Target, an acylphosphatase from Actinomycetes: MPAPTARPPLVTSRVRALVSGDVQGVGYRWFVRGLAAELGLAGSATNLPDGRVEVVLEGPDDAVAAAVTALTGPGAPGAPRDVDQQTEAPRGDADFRTG

Starting design, an 81-residue minibinder: NEGPPTPEEARGSAKLIRIINLAIRALLKGDPKSFKKYKREFRRAIKREPVSERDRRTLRVIFFLVDQAFIAVQKAKAAAQ

A model of the two together, with the target as the first chain:
């Protein structure tokens, strides 16, 4: 469907990150929600049964990259040790959830 | 893409940039009380000022990075005590 004027798409990315370390029960999901709010990102932070936290971040690519770096940055509570991340296709999420 | 910013949007962006510069000066002077004040001002202004979406996105990332530097400095000071 032609638009009246073609526009370059916004560069939106979605990252799913599995954060290992002492990250449950220390306020880590709340911390991630704060990152998302500051950067205008959607997504989620969920405690997994294996002790990791699953973080999903979606939004402008530079903001997502900044948030992923901050997952083990100076403000992170607890002791995050490792992040396994994958890029995913954006889903159009509008809010941030914890679980 | 958005069109060029309106004069009102340009003024809004200038106000946000001024707050960022004040926060950076507070960081460089080692004045965490002033830095935290400018962080609160930025949080209010980024939501209220009429800025282009491109500028809103960019300025959010810039301030976020400045704040990460502030946090790192505060942690380094605490570790040195």
């Amino acid at each position: 469907m032609p638009a009246p004027t073609a526009r370059p798409p916004l560069v939106t990315s979605r990252v799913r990150a599995l954060v290992s370390g002492d990250v449950q029960g220390v306020g880590y999901r709340w911390f991630v929600r704060g990152l998302a709010a500051e950067l205008g990102l959607a997504g989620s932070a969920t405690n997994l049964p294996d002790g990791r936290v699953e973080v999903v971040l979606e939004g402008p690519d530079d903001a997502v990259a900044a948030a992923v770096t901050a997952l083990t940055g100076p403000g992170a509570p607890g002791a995050p040790r490792d992040v396994d991340q994958q890029t995913e296709a954006p889903r159009g999420d509008a809010d941030f959830r914890t679980g | 893409n958005e069109g060029p910013p309106t004069p009102e949007e340009a003024r809004g962006s200038a106000k946000l940039i001024r707050i960022i510069n004040l926060a950076i000066r507070a960081l460089l002077k080692g004045d965490p009380k002033s830095f935290k004040k400018y962080k609160r001002e930025f949080r209010r202004a980024i939501k209220r000022e009429p800025v282009s979406e491109r500028d809103r996105r960019t300025l959010r990332v810039i301030f976020f990075l400045v704040d990460q530097a502030f946090i790192a400095v505060q942690k380094a000071k605490a570790a040195a005590q």

The site centered on a nonpolar helical patch formed by target Leu35, Leu39, Ala63, Ala66 and Ala70. Around it lay the target's acidic Glu38, Asp61 and Asp62, its Pro74 loop and its proline-rich N-terminal segment. The binder covered the patch with its third helix, while Arg43 reached across from its second. The structures and binding effects described here were all computed, and none was measured.

## Variant 1

The binder received serine in place of Asn1 and glycine in place of Arg57. Terminal Asn1 had touched target Pro8, while Arg57, in helix 3, had rested on target Pro60 and formed salt bridges with target Asp61 and Asp62.

The pair was predicted to improve binding and became the running best. Neither new residue held a steady contact, but binder Arg54 now lay against target Arg7, despite their like charges, and hydrogen-bonded to the backbone of target Pro8. Removing a long side chain may have let this end of the helix settle differently.

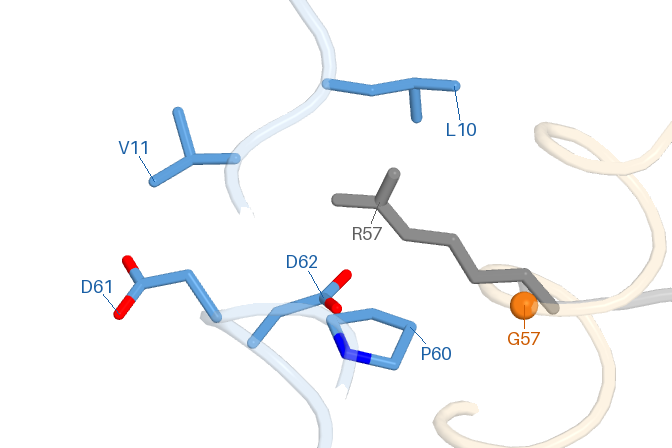
Glycine in place of Arg57 near target Pro60, Asp61 and Asp62, with the old residue gray, the new orange and the target blue. Each close-up shows one of several predicted models, with close polar atoms joined by dashes; a bond that most other predictions lack is treated as absent in the text.

## Variant 2

Glutamate went in place of Ala10, asparagine in place of Leu28 and tyrosine in place of Arg54. The first two sat in helix 1, off the interface; Arg54 had met target Arg7, Pro8 and Leu10.

This was a poorer predicted binder and was dropped. Tyr54 touched the same residues without the backbone hydrogen bond, and binder Asp55 lost its salt bridge to target Arg7. Asparagine may also have unsettled helix 1, so the cause remained open.

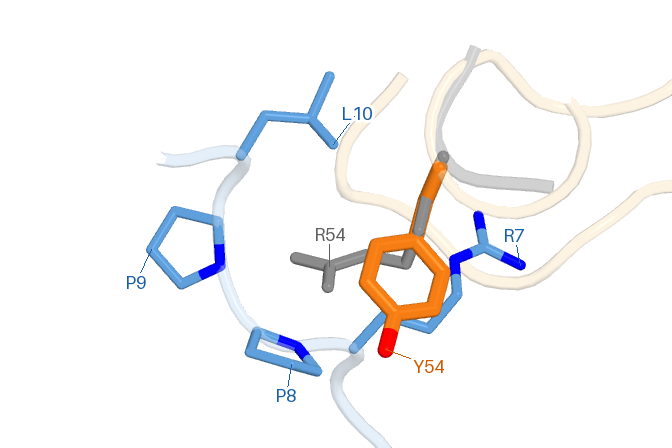
Tyrosine in place of Arg54, beside target Arg7, Pro8 and Leu10.

## Variant 3

Helix 3 took tryptophan in place of Arg54, tyrosine in place of Phe64 and valine in place of Ile71. Arg54 had engaged the target's N-terminal segment, Phe64 had nestled among target Leu35, Leu39, Ala66 and Ala70, and Ile71 had touched target Pro74.

The substitutions were expected to reduce affinity greatly and were discarded. The binder could not be placed reliably. Burying a tyrosine hydroxyl in the nonpolar patch was one plausible cost.

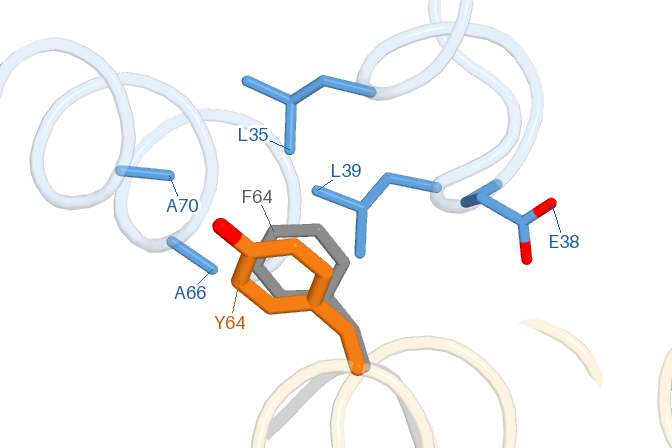
Tyrosine in place of Phe64, among target Leu35, Leu39, Ala66 and Ala70.

## Variant 4

Tryptophan in place of Arg54 and tyrosine in place of Phe64 came again, now with leucine in place of Ile71, the neighbor of target Pro74.

By the model, this variant was far less likely to bind than the running best, and its position was uncertain. Leucine served no better than valine, casting suspicion on the shared substitutions without separating them.

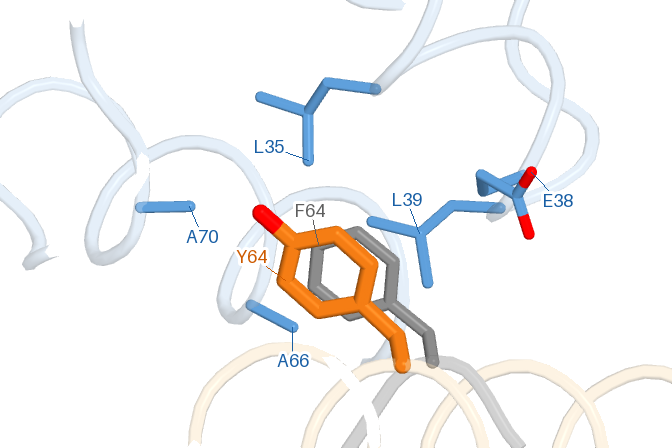
Tyrosine in place of Phe64, with target Leu35, Glu38 and Leu39.

## Variant 5

This variant carried tyrosine in place of both Arg54 and Val61, and methionine in place of Ile71. Val61 had fitted against target Asp62 and Ala63, between the other two residues' contacts with the target's N-terminal segment and Pro74.

The set was computed to be highly unfavorable and was not kept. No dependable complex emerged; an aromatic ring may have been too large for the space valine occupied.

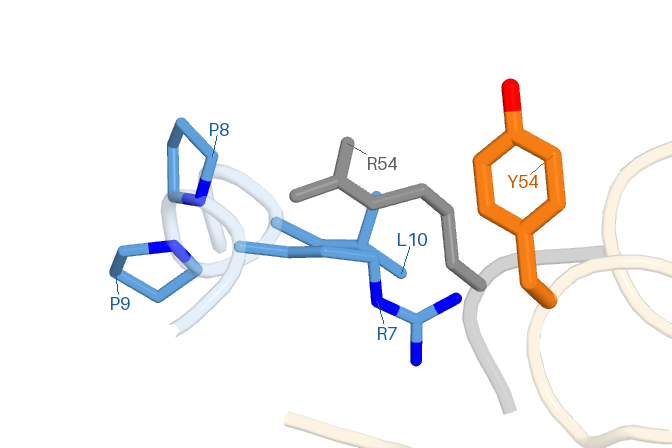
Tyrosine in place of Arg54, along target Arg7 through Leu10.

## Variant 6

Arginine stood in place of Glu2, a loop residue touching target Leu10, and glutamate in place of Arg43, the salt-bridge partner of target Glu38.

These were predicted to impair binding severely, so the running best stayed. Arg2 only grazed target Leu10, and Glu43 held no steady contact. Target Glu38 now lay against binder Phe64 and near binder Asp67. Trading a complementary charge for an acidic neighbor probably contributed.

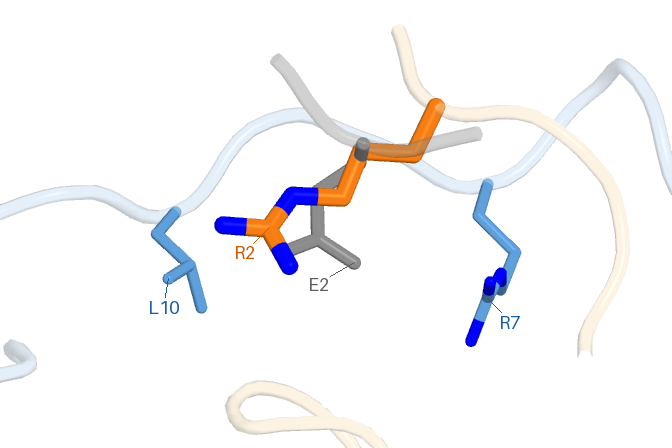
Arginine in place of Glu2, near target Arg7 and Leu10.

## Variant 7

Helix 3 received tyrosine in place of Asp55, glutamate in place of Arg60 and leucine in place of Ile71. Asp55 had paired with target Arg7, Arg60 had lain over target Leu39 and Gly40, and Ile71 had met target Pro74.

A much poorer predicted binder resulted, with no trustworthy placement, and it was set aside. Glutamate at position 60 may have been repelled by the site's acidic rim.

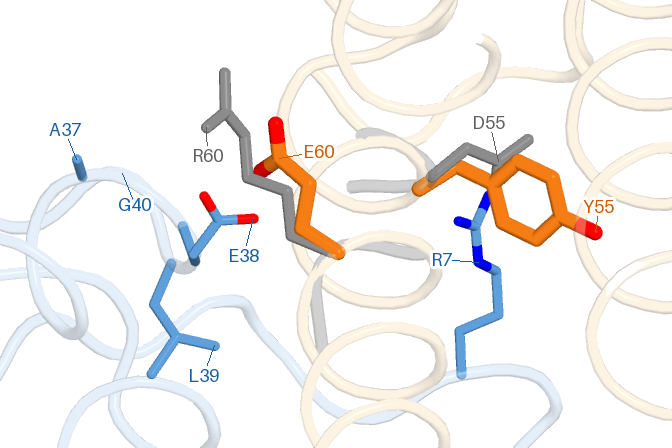
Glutamate in place of Arg60 and tyrosine in place of Asp55, overlaid on the earlier pose with target Arg7, Glu38 and Leu39.

## Variant 8

Valine went in place of both Phe64 and Lys75, and isoleucine in place of Gln68. Phe64 had covered the nonpolar patch, Gln68 had brushed target Ala70 and Pro74, and Lys75 had hydrogen-bonded to that proline's backbone.

The combination was expected to reduce affinity sharply and was rejected. Its contacts could not be resolved, but valine probably reached too little of the patch, and its side chain could not supply lysine's hydrogen bond.

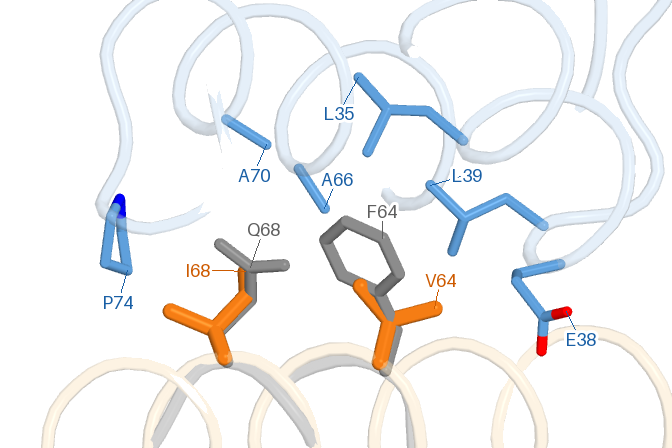
Valine in place of Phe64 and isoleucine in place of Gln68, overlaid on the earlier pose with target Leu35, Leu39, Ala70 and Pro74.

## Variant 9

The substitutions were isoleucine in place of Arg54, beside the target's N-terminal segment, and glutamate in place of Phe64, on the central patch.

The model made binding far less likely, and neither was retained. No clear binding arrangement was found. A carboxylate among leucines and alanines would presumably lose its water without gaining a partner.

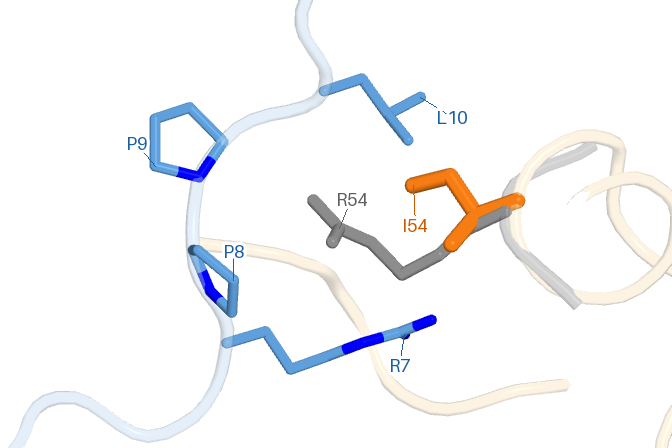
Isoleucine in place of Arg54, overlaid on the earlier pose beside target Arg7 through Leu10.

## Variant 10

Glutamate was put in place of both Arg43 and Arg60, which together had contacted target Glu38, Leu39 and Gly40.

The double charge reversal was computed to be strongly unfavorable and was dropped. The binder had no reliable position. Repulsion from target Glu38 was a likely reason, consistent with variants 6 and 7.

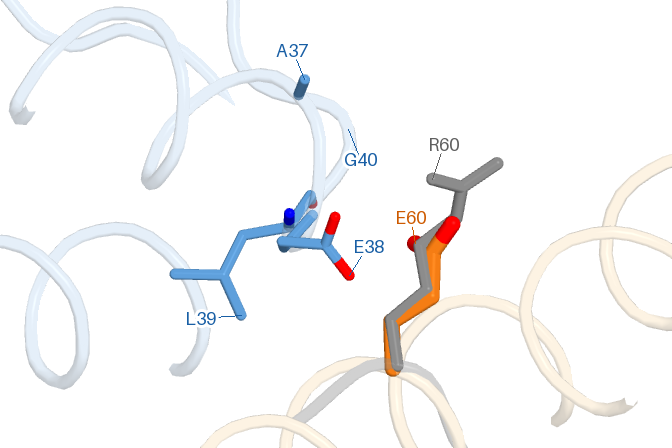
Glutamate in place of Arg60, overlaid on the earlier pose near target Glu38, Leu39 and Gly40.

## Variant 11

Glutamine came in place of Arg43, the partner of target Glu38, and lysine in place of Val61, which had touched target Asp62 and Ala63.

Together they were predicted to impair binding greatly, leaving the running best unchanged. The complex was poorly defined. Glutamine could not keep the salt bridge, and lysine may have been too long for valine's space despite the nearby acids.

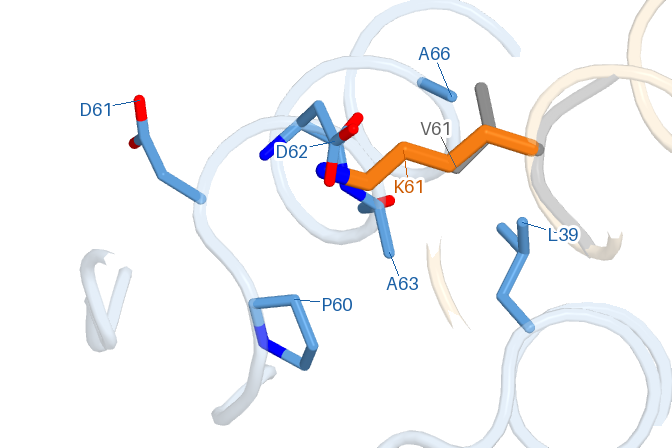
Lysine in place of Val61, overlaid on the earlier pose near target Asp61, Asp62 and Ala63.

## Variant 12

The binder took asparagine in place of Arg60 and methionine in place of Phe64. Both old residues had leaned on target Leu39.

This was a far poorer predicted binder and was not carried forward. It sat differently, with Asn60 against target Phe31 and Gly75, and Met64 against target Phe31 and Leu35. The shift suggested that the original pair helped locate the helix, and that a flexible nonpolar residue at position 64 could not alone hold it there.

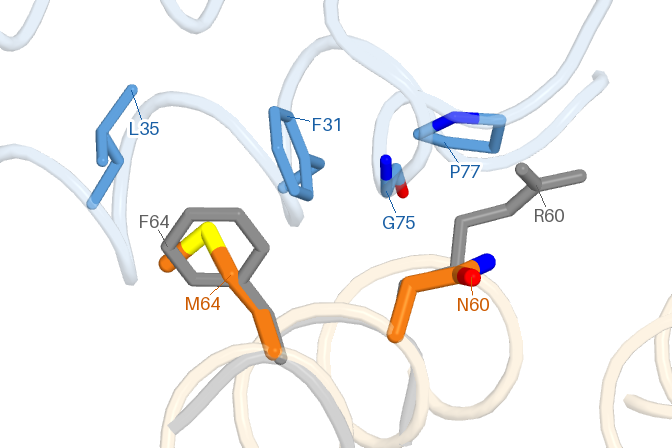
Methionine in place of Phe64 and asparagine in place of Arg60, with the old binder overlaid on the new pose near target Phe31, Leu35 and Gly75.

## Variant 13

Histidine went in place of Arg60, asparagine in place of Val61 and phenylalanine in place of Gln68. Arg60 had covered target Leu39 and Gly40, Val61 had met target Asp62 and Ala63, and Gln68 had skimmed target Ala70 and Pro74.

Expected affinity fell steeply, and the variant was discarded. With no credible complex to inspect, a shorter reach at position 60 and added polarity at 61 remained only possible causes.

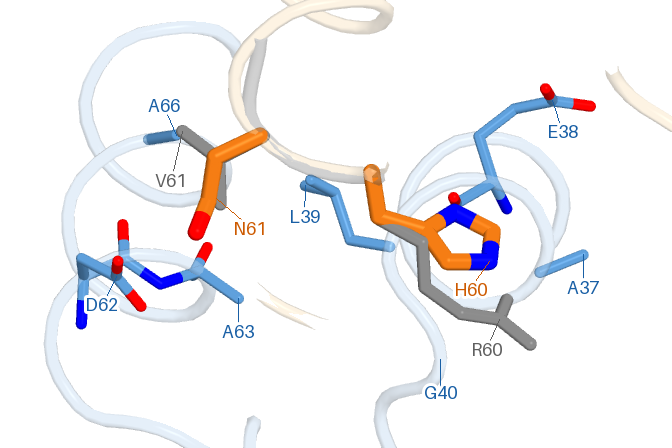
Asparagine in place of Val61 and histidine in place of Arg60, overlaid on the earlier pose with target Leu39, Gly40, Asp62 and Ala63.

## Variant 14

Leucine stood in place of Ser13, in helix 1, and isoleucine in place of Val51, in a loop. Neither old residue had a lasting target contact.

Predicted binding was essentially unchanged, and the running best stood. The new side chains also stayed off the target, which probably explained their small effect.

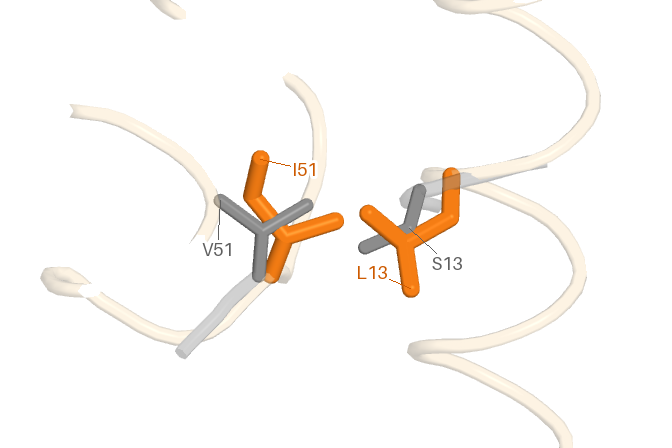
Leucine in place of Ser13 and isoleucine in place of Val51, with no target residue near enough to draw.

## Variant 15

Tyrosine came in place of both Phe42 and Arg54, and threonine in place of Gly57. Phe42, in helix 2, and Gly57 had lacked steady contacts; Arg54 had engaged target Arg7, Pro8 and Leu10.

The set was expected to enhance affinity and became the running best. Thr57 rested against target Leu10 and Pro60, Tyr54 lay against target Arg7, and Tyr42 lightly touched target Glu38. Threonine may have filled space left by glycine, while Tyr54 removed a like-charge pairing. Tyr54 had also appeared in the unfavorable variant 2, however, and no substitution could be credited alone.

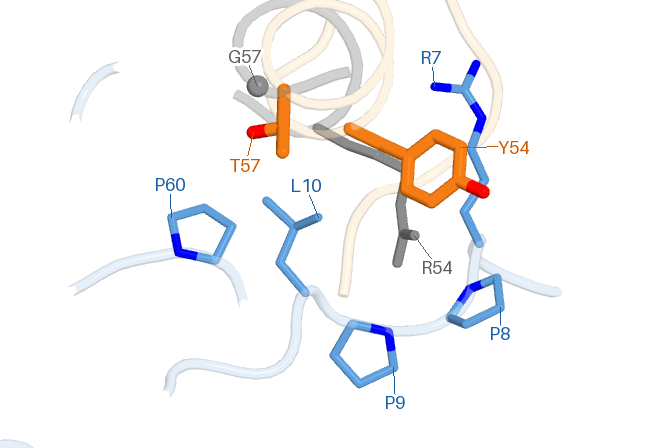
Tyrosine in place of Arg54 and threonine in place of Gly57, with target Arg7, Leu10 and Pro60.

## Variant 16

The binder received glutamate in place of Ala10 and tyrosine in place of Phe70, positions in helices 1 and 3 without steady target contacts.

The pair was computed to be roughly neutral and was not adopted. Neither new residue engaged the target, suggesting that even helix 3 tolerated a conservative change outside its binding face.

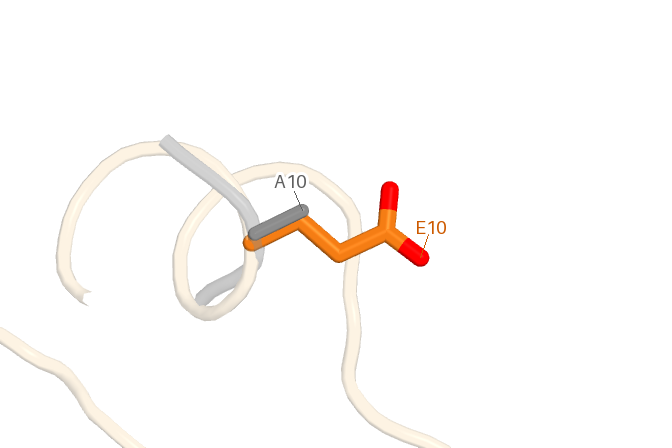
Glutamate in place of Ala10, with no target residue nearby.

## Variant 17

Histidine went in place of Glu2, and leucine in place of both Gly3 and Asp55. In the binder's opening loop, Glu2 had grazed target Ala6 and Arg7, and Gly3 the same arginine, with which Asp55 had formed a salt bridge.

By the model, the variant was about as likely to bind as the running best, which was retained. Leu3 brushed target Arg7, while His2, Leu55 and now binder Tyr54 held no steady contact with it. These peripheral interactions apparently contributed little.

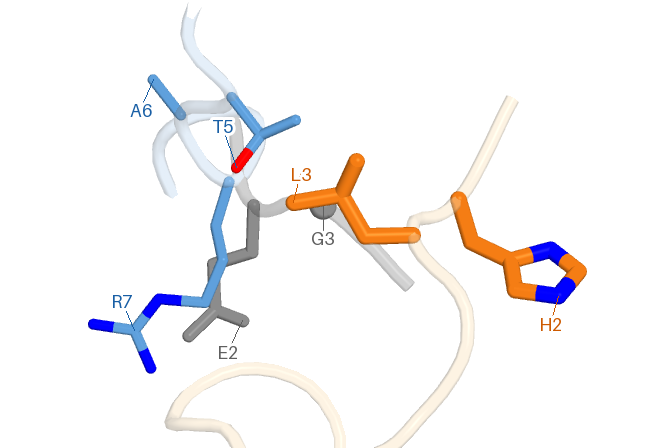
Histidine in place of Glu2 and leucine in place of Gly3, with the old binder overlaid on the new pose near target Thr5, Ala6 and Arg7.

## Variant 18

Glutamate in place of Ala10 was combined with alanine in place of Val73, in helix 3. Both old residues had been off the interface.

Expected affinity hardly moved, and neither substitution was kept. The new residues likewise made no steady target contact, the likely reason for the tolerance.

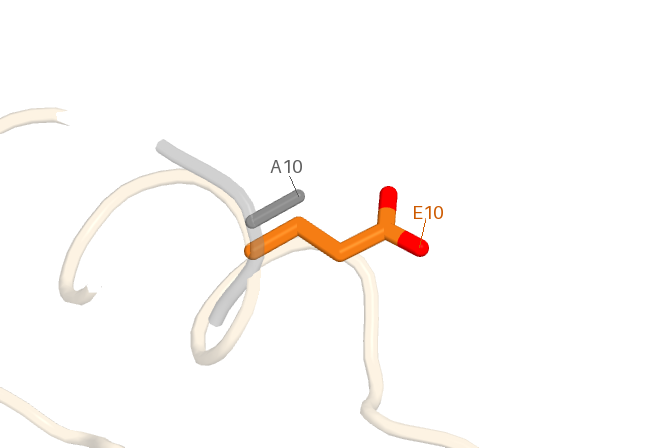
Glutamate in place of Ala10, with no target residue in drawing range.

## The final design

Variant 15 was the overall best: SEGPPTPEEARGSAKLIRIINLAIRALLKGDPKSFKKYKREYRRAIKREPVSEYDRTTLRVIFFLVDQAFIAVQKAKAAAQ

It carried serine in place of Asn1, tyrosine in place of both Phe42 and Arg54, and threonine in place of Arg57. It was a far better predicted binder than the starting design, with a confidently modelled interface.

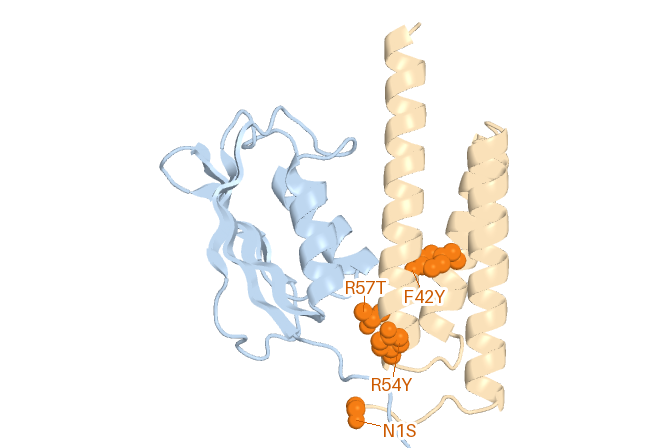
The whole final complex, with the target pale blue, the binder pale orange and side chains that differ from the start as orange spheres.

## What the predictions favored

Because substitutions always came in groups, preferences at single positions remained inferences. At the center, the predictions favored phenylalanine at binder position 64, over target Leu35, Leu39, Ala66 and Ala70, and a compact nonpolar valine at 61, against target Asp62 and Ala63. They favored arginine at 43, paired with target Glu38, and at 60, across target Leu39 and Gly40. Every variant that altered any of these was a much poorer predicted binder.

At one edge, the favored combination set a small threonine at 57 against target Leu10 and Pro60, and an uncharged tyrosine at 54 beside target Arg7, although close contact with that arginine appeared dispensable. At the other, binder Ile71, Ala72 and Lys75 offered aliphatic surface to target Pro74, a contribution never tested separately.

The predictions argued against acidic residues at 43 and 60, bulky or polar ones at 61, and smaller, charged or hydroxyl-bearing ones at 64. Variants changed only outside the interface left predicted binding about where it was.